Nanobody edits against MJ0944

The target is the uncharacterized protein MJ0944 from Methanocaldococcus jannaschii.

Target sequence: MLIGILSKKYVKEILELLNEKGELHFSQIHKEIPTHMSSLNRTLNELVKLGLISKRKEDNKQALPKTYYKLTPLGKKALLLYEVEKIIENSKNNQNIIIQIINGKNHNIINAKIVNIHNK

Starting nanobody, numbered sequentially along the chain: QLQLVESGGGLVQPGGSLRLSCEASGFDSDYSTSGWYRQAPGKQRELVAYITYDGTIKYADSVKGRFTISRDNAKNTVYLQMNSLRPEDTAIYYCAKRAYDYDDPDRVYWGKGTPVTVSS

Predicted starting complex, target first:
């Protein structure tokens, strides 16, 4: 379940890092993510399996390859769930929220506004 | 302490077989891409085969079908089975491992080498 993986430790930080920096190899990710290498590798492989990131190996026949990771389009969309959570948590009990998600080519946009309903 | 120790080299007749072993200590096998390089006298060191941390295997064109790389993660050991050996396979064979390093995240660690001589 997507929400389950998105709530796991460091998943948000990994996805945000790749969104900011683009394609990174394992060691570059590990520099920024303070977890054990085995845990990071397992998490990255789970994110690949779920289609949130993709991995690419160098096509280099002369040297040991590096493995690179980047966000997929689904991974970019998954970041929207963190933004929706933030909006909901910041709302007050008496406020209604209208959230508009515009799903266009190459990017996603969240528009959110707080709408006060007449108490009448 | 990080160490790679090769064994299994020696003198063998053309058509013969040898099995090289590389025992690693201090490495986390989940992160490591391991491989075998060789260097003949007067030649540049060349990649022979590698196996990535997620199990992808590649061979140099000159050894395909004759050499097989494998590993035993429980023993932290990588093997190179060399069959149908030819005089041009004569070289010093080096185990190599790409593993995370805080100071140089792209570092390749090297063994001391094990000589292989194919001669009648």

All structures and outcomes here come from computational predictions, and none has been measured.

Trial 1. The edit is Tyr53→Arg in the binder's CDR2. The starting design has no reliable placement on the target, so the tyrosine has no assignable partners. Predicted binding is about the same. Trading the ring for a long, positive side chain leaves the placement unsettled, and the starting sequence remains the working design.

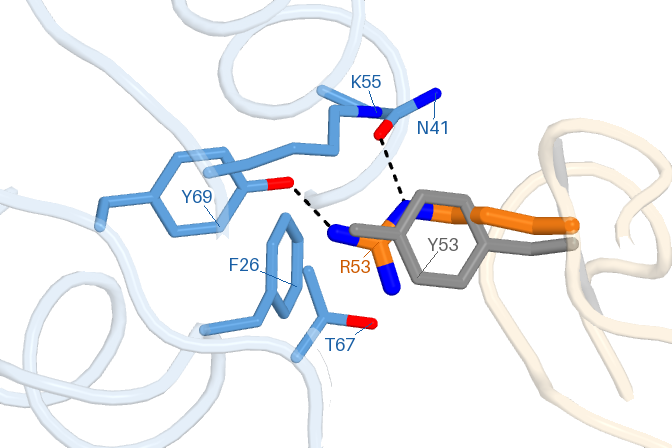
Tyr53→Arg near target Phe26, Asn41 and Tyr69, with the old side chain gray, the new one orange and target residues blue. Dashes in these pictures mark polar contacts in a single prediction; the text goes by what most predictions agree on, which may be fewer bonds.

Trial 2. Tyr31→Phe + Ser34→Asp removes a hydroxyl and adds a negative charge in CDR1, where the original contacts are unknown. The pair is predicted to be harmless but brings no gain. The docking is still too uncertain to interpret, and neither edit is kept.

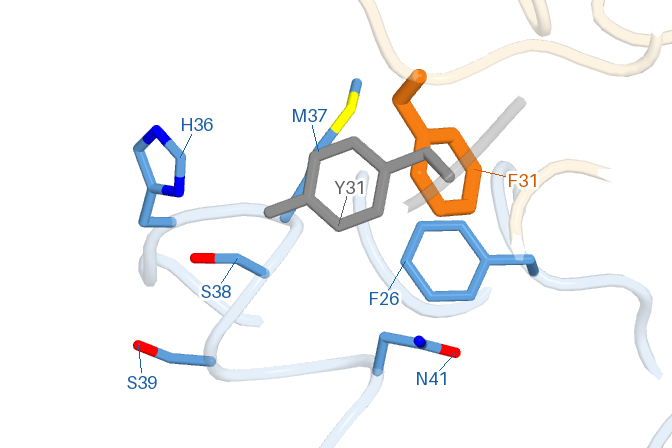
Tyr31→Phe beside target Phe26, Met37, Ser38 and Asn41.

Trial 3. Tyr53→Asn puts a small amide in place of the CDR2 tyrosine, whose partners are undefined. The result is a poorer predicted binder and is dropped. Since arginine is tolerated, side-chain size may matter here, but there is no dependable structure to support that inference.

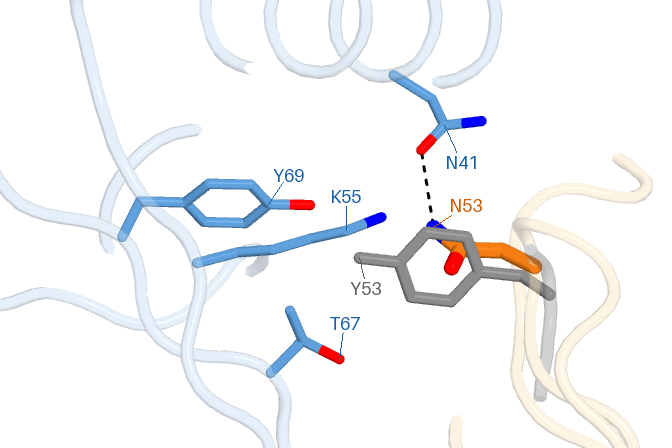
Tyr53→Asn with target Asn41, Lys55, Thr67 and Tyr69.

Trial 4. Pro105→Glu exchanges a rigid CDR3 residue, also without established contacts, for a flexible acid. Predicted binding hardly moves. The complex remains ill defined, and the proline stays.

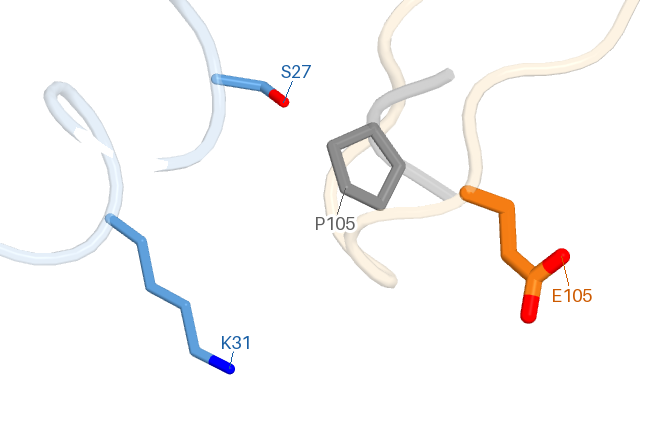
Pro105→Glu near target Ser27 and Lys31.

Trial 5. Thr56→Asp + Tyr102→Gly alters CDR2 and CDR3 together, at positions with no trustworthy contacts beforehand. This is a slightly better predicted binder, and it becomes the working design. The nanobody now has a defined placement: Asp56 lies against target Lys57 and forms a salt bridge with it, while Gly102 only grazes target Lys31. Charge pairing could help, as could removing a bulky ring from the loop, but this trial cannot separate the two.

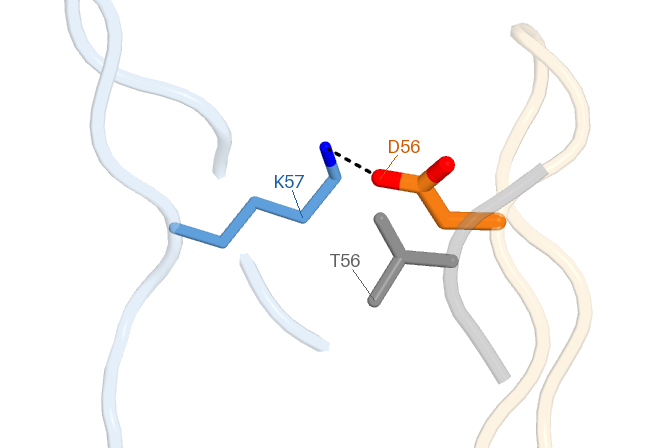
Thr56→Asp next to target Lys57.

Trial 6. Thr33→Val replaces a hydroxyl with a methyl group on a CDR1 residue that rests against target Leu64. The edit is predicted to be harmful and is discarded. The binder loses its reliable placement. Because the two side chains have nearly the same shape, the hydroxyl may be doing something useful, although it has no identified hydrogen bond to the target.

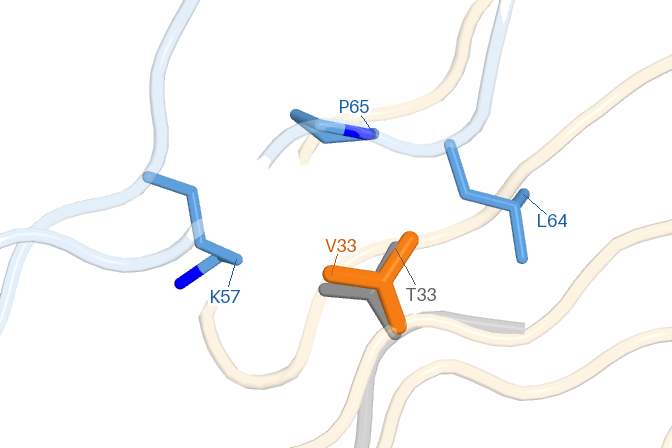
Thr33→Val with target Lys57, Leu64 and Pro65.

Trial 7. In Thr33→Val + Gly102→Asp, the outgoing threonine contacts target Leu64 and the glycine just brushes target Lys31. Together the edits are predicted to be harmless, with no advantage, so the working design stands. Val33 still meets Leu64, and Asp102 makes a backbone hydrogen bond to target Ser27. Binder Tyr53 switches its hydrogen bond from target Tyr69 to Asn41, and binder Arg98 gains one to the backbone of target Pro65. These rearrangements may offset the cost of valine.

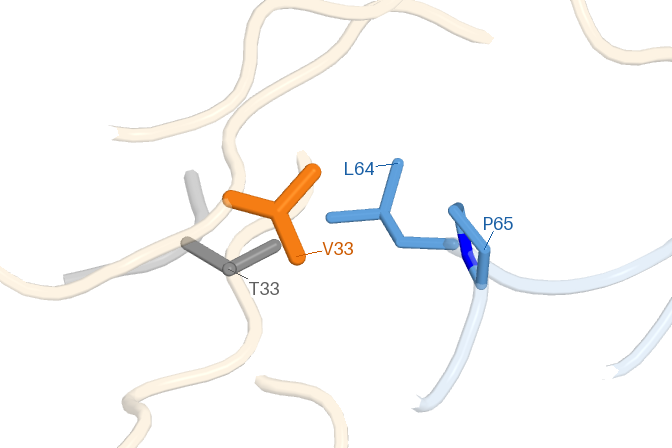
Thr33→Val beside target Leu64 and Pro65.

Trial 8. Tyr31→Phe + Thr33→Ile makes CDR1 more hydrophobic, where the tyrosine lies against target Met37 and Ser38 and the threonine against Leu64. The variant is a poorer predicted binder and is set aside. No dependable docking emerges. Losing the threonine is a plausible cause given trial 6, though this pair alone cannot establish it.

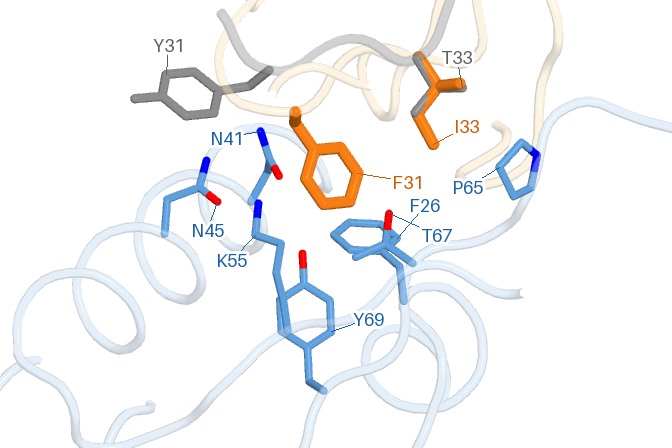
Tyr31→Phe + Thr33→Ile with target residues including Phe26, Asn41, Pro65 and Tyr69.

Trial 9. Tyr31→Phe is now made alone, on the ring that contacts target Met37 and Ser38. Predicted binding is essentially unchanged, and the edit is not adopted. Phenylalanine keeps both neighbors and adds target Phe26 and Asn41, while CDR3 gains some contacts and loses others, perhaps leaving no net benefit. This points to Ile33 as the likely problem in trial 8.

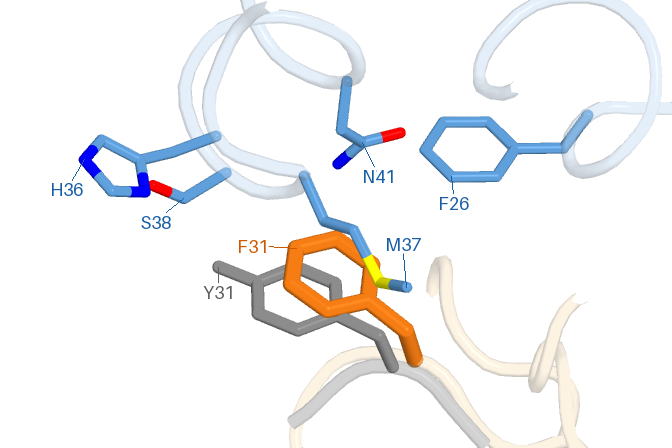
Tyr31→Phe among target Phe26, His36, Met37, Ser38 and Asn41.

Trial 10. Gly102→Lys adds a long, positive side chain where CDR3 only skims target Lys31. The edit is predicted to be neutral, and glycine stays. The variant's placement is uncertain, so its contacts cannot explain why a lysine is tolerated near another lysine.

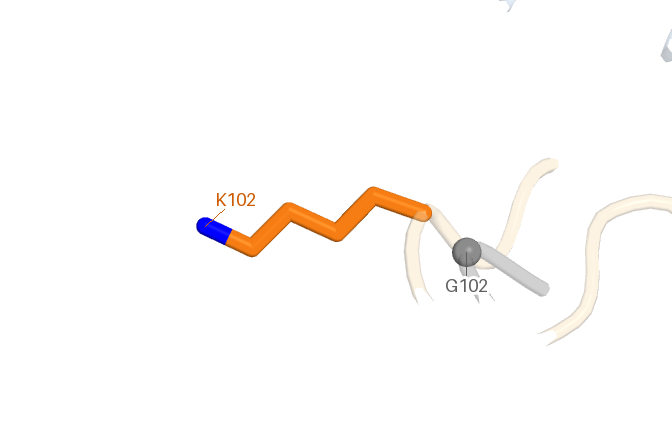
Gly102→Lys, with no target residue close enough to be drawn.

Trial 11. Tyr31→Thr + Gly35→Met shrinks the CDR1 residue lying on target Met37 and Ser38 and enlarges one that scarcely reaches target Leu64. The combination is predicted to be harmful and is rejected. With no reliable complex to inspect, lost aromatic packing and crowding by methionine are both possible explanations.

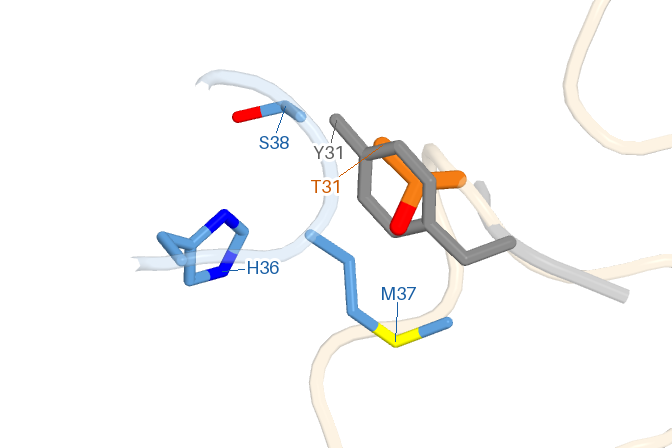
Tyr31→Thr near target His36, Met37 and Ser38.

Trial 12. Asp56→Thr restores the original CDR2 residue, removing the acid that pairs with target Lys57. The reversion is predicted to be harmless. The placement does become uncertain, so the salt bridge may help define the docking without adding much predicted strength in this background. The working design retains Asp56.

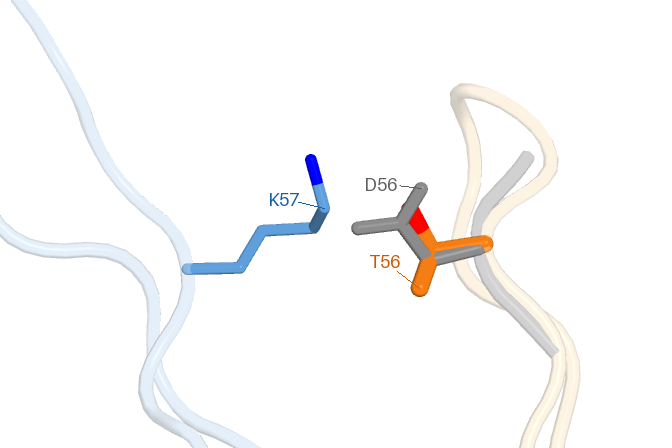
Asp56→Thr beside target Lys57.

Trial 13. Ser34→Asp introduces an acid at a CDR1 position in marginal contact with target Leu64. The result is a far better predicted binder and becomes the working design. Asp34 itself still hardly touches Leu64, and the contact changes appear in CDR3. Binder Arg98 gains a hydrogen bond to the backbone of target Pro65 and no longer sits close to the like-charged target Lys66. Binder Asp106 hydrogen bonds to target Ser27, and binder Val108 settles against Leu64.

The effect is probably indirect, perhaps with the acid holding Arg98 in a more useful orientation. The same edit brings no gain alongside Phe31 in trial 2, so its value seems to depend on the surrounding sequence.

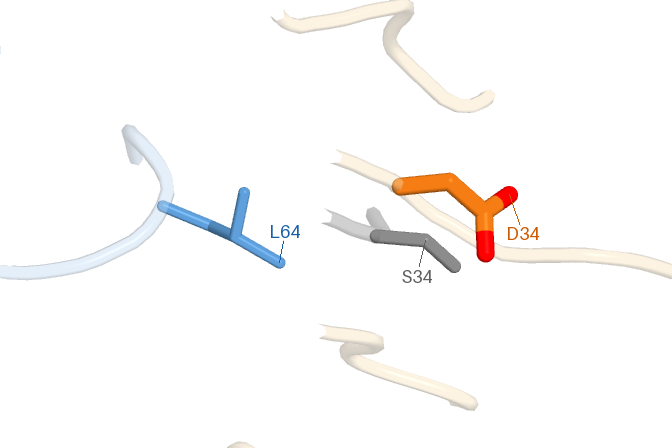
Ser34→Asp with target Leu64.

Trial 14. Thr33→Val is tried with Asp34 next door, the threonine still resting on target Leu64. This gives a far poorer predicted binder, so threonine stays. Valine touches both Leu64 and Pro65 of the target, but the binder's framework Tyr37 shifts its hydrogen bond from the backbone of target Ala63 to that of Gln62, and binder Tyr53 leaves target Thr67. Threonine may help align the binder with this target loop, in a way that extra hydrophobic contact does not replace.

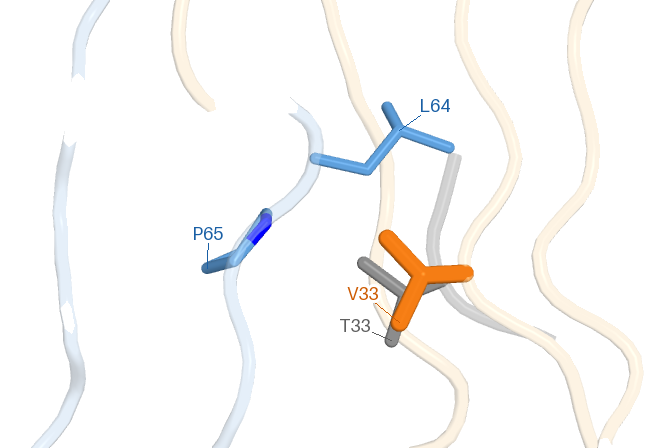
Thr33→Val alongside target Leu64 and Pro65.

Trial 15. Tyr31→Phe removes the hydroxyl from a ring that now contacts target Ser38 and Asn41. Here the edit is predicted to be helpful, and it joins the working design. Phe31 keeps those partners and adds target Phe26 and Met37, while binder Tyr100 gives up its contact with Met37. Binder Asp54 also gains a salt bridge to target Lys57. A plain aromatic ring plausibly suits this partly hydrophobic patch, but the neutral result in trial 9 suggests that the benefit needs the arrangement that comes with Asp34.

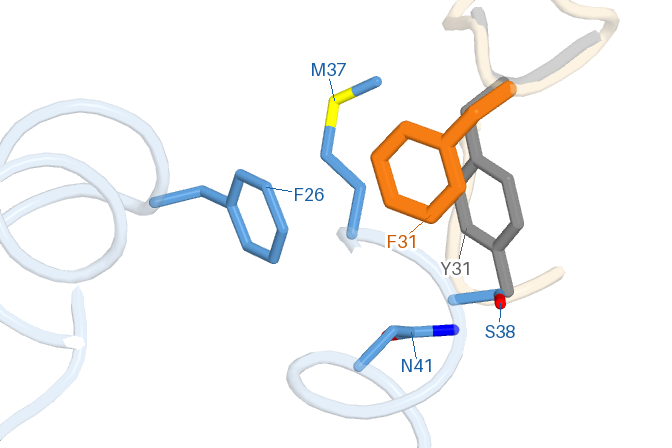
Tyr31→Phe with target Phe26, Met37, Ser38 and Asn41.

Trial 16. Asp106→Gln neutralizes and lengthens a CDR3 residue that hydrogen bonds to target Ser27 and lies against Lys66. The prediction is that this is harmful, and aspartate is retained. Glutamine preserves both contacts and adds target His25. However, binder Arg98 loses its hydrogen bond to target Pro65 and again approaches Lys66, and binder Val108 leaves target Leu64. The negative charge likely helps these two positive side chains coexist at the interface.

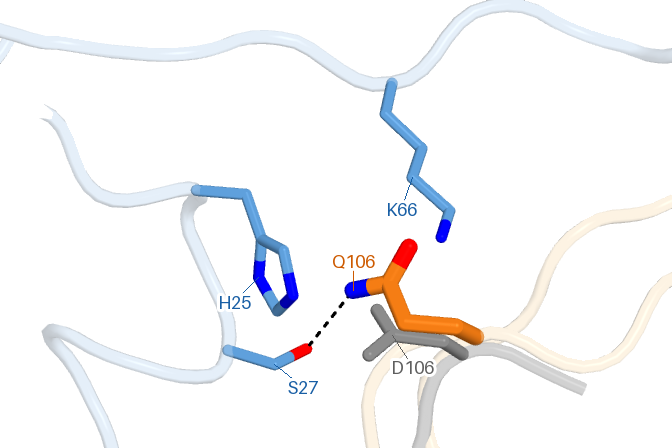
Asp106→Gln near target His25, Ser27 and Lys66.

The best design overall is the one from trial 15, carrying Tyr31→Phe + Ser34→Asp + Thr56→Asp + Tyr102→Gly. It is a far better predicted binder than the start, and its interface is modelled with confidence.

Final sequence: QLQLVESGGGLVQPGGSLRLSCEASGFDSDFSTDGWYRQAPGKQRELVAYITYDGDIKYADSVKGRFTISRDNAKNTVYLQMNSLRPEDTAIYYCAKRAYDGDDPDRVYWGKGTPVTVSS

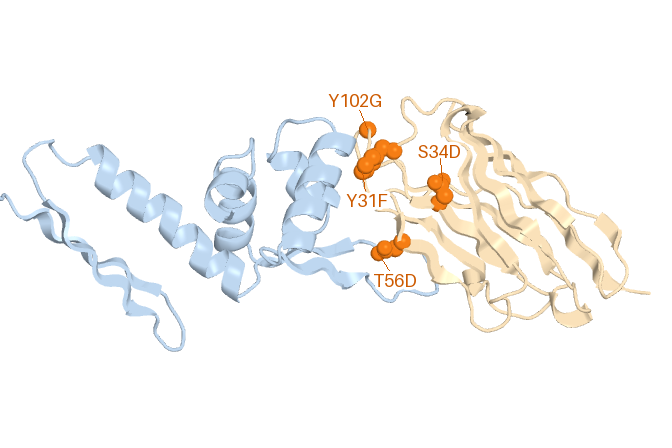
The whole final complex, with the target pale blue, the binder pale orange and the side chains that differ from the start as orange spheres.

The predictions favor a binder that wraps the target loop around Leu64. Binder Thr33, Tyr37, Ala96, Arg98 and Val108 surround that leucine, Tyr50 covers target Pro65, and Tyr37 and Arg98 hydrogen bond to the loop's backbone. Aromatic rings at binder positions 31, 53 and 100 gather on target Phe26, with phenylalanine preferred at 31 once the other retained edits are present.

They also favor acids facing the target's lysines: binder Asp54 pairs with Lys55 and Lys57, Asp56 pairs with Lys57, and Asp106 sits by Lys66. Binder Asp34 gives the largest predicted gain despite making almost no direct contact. The edits to avoid are valine or isoleucine at 33, asparagine at 53, glutamine at 106, and threonine at 31 combined with methionine at 35.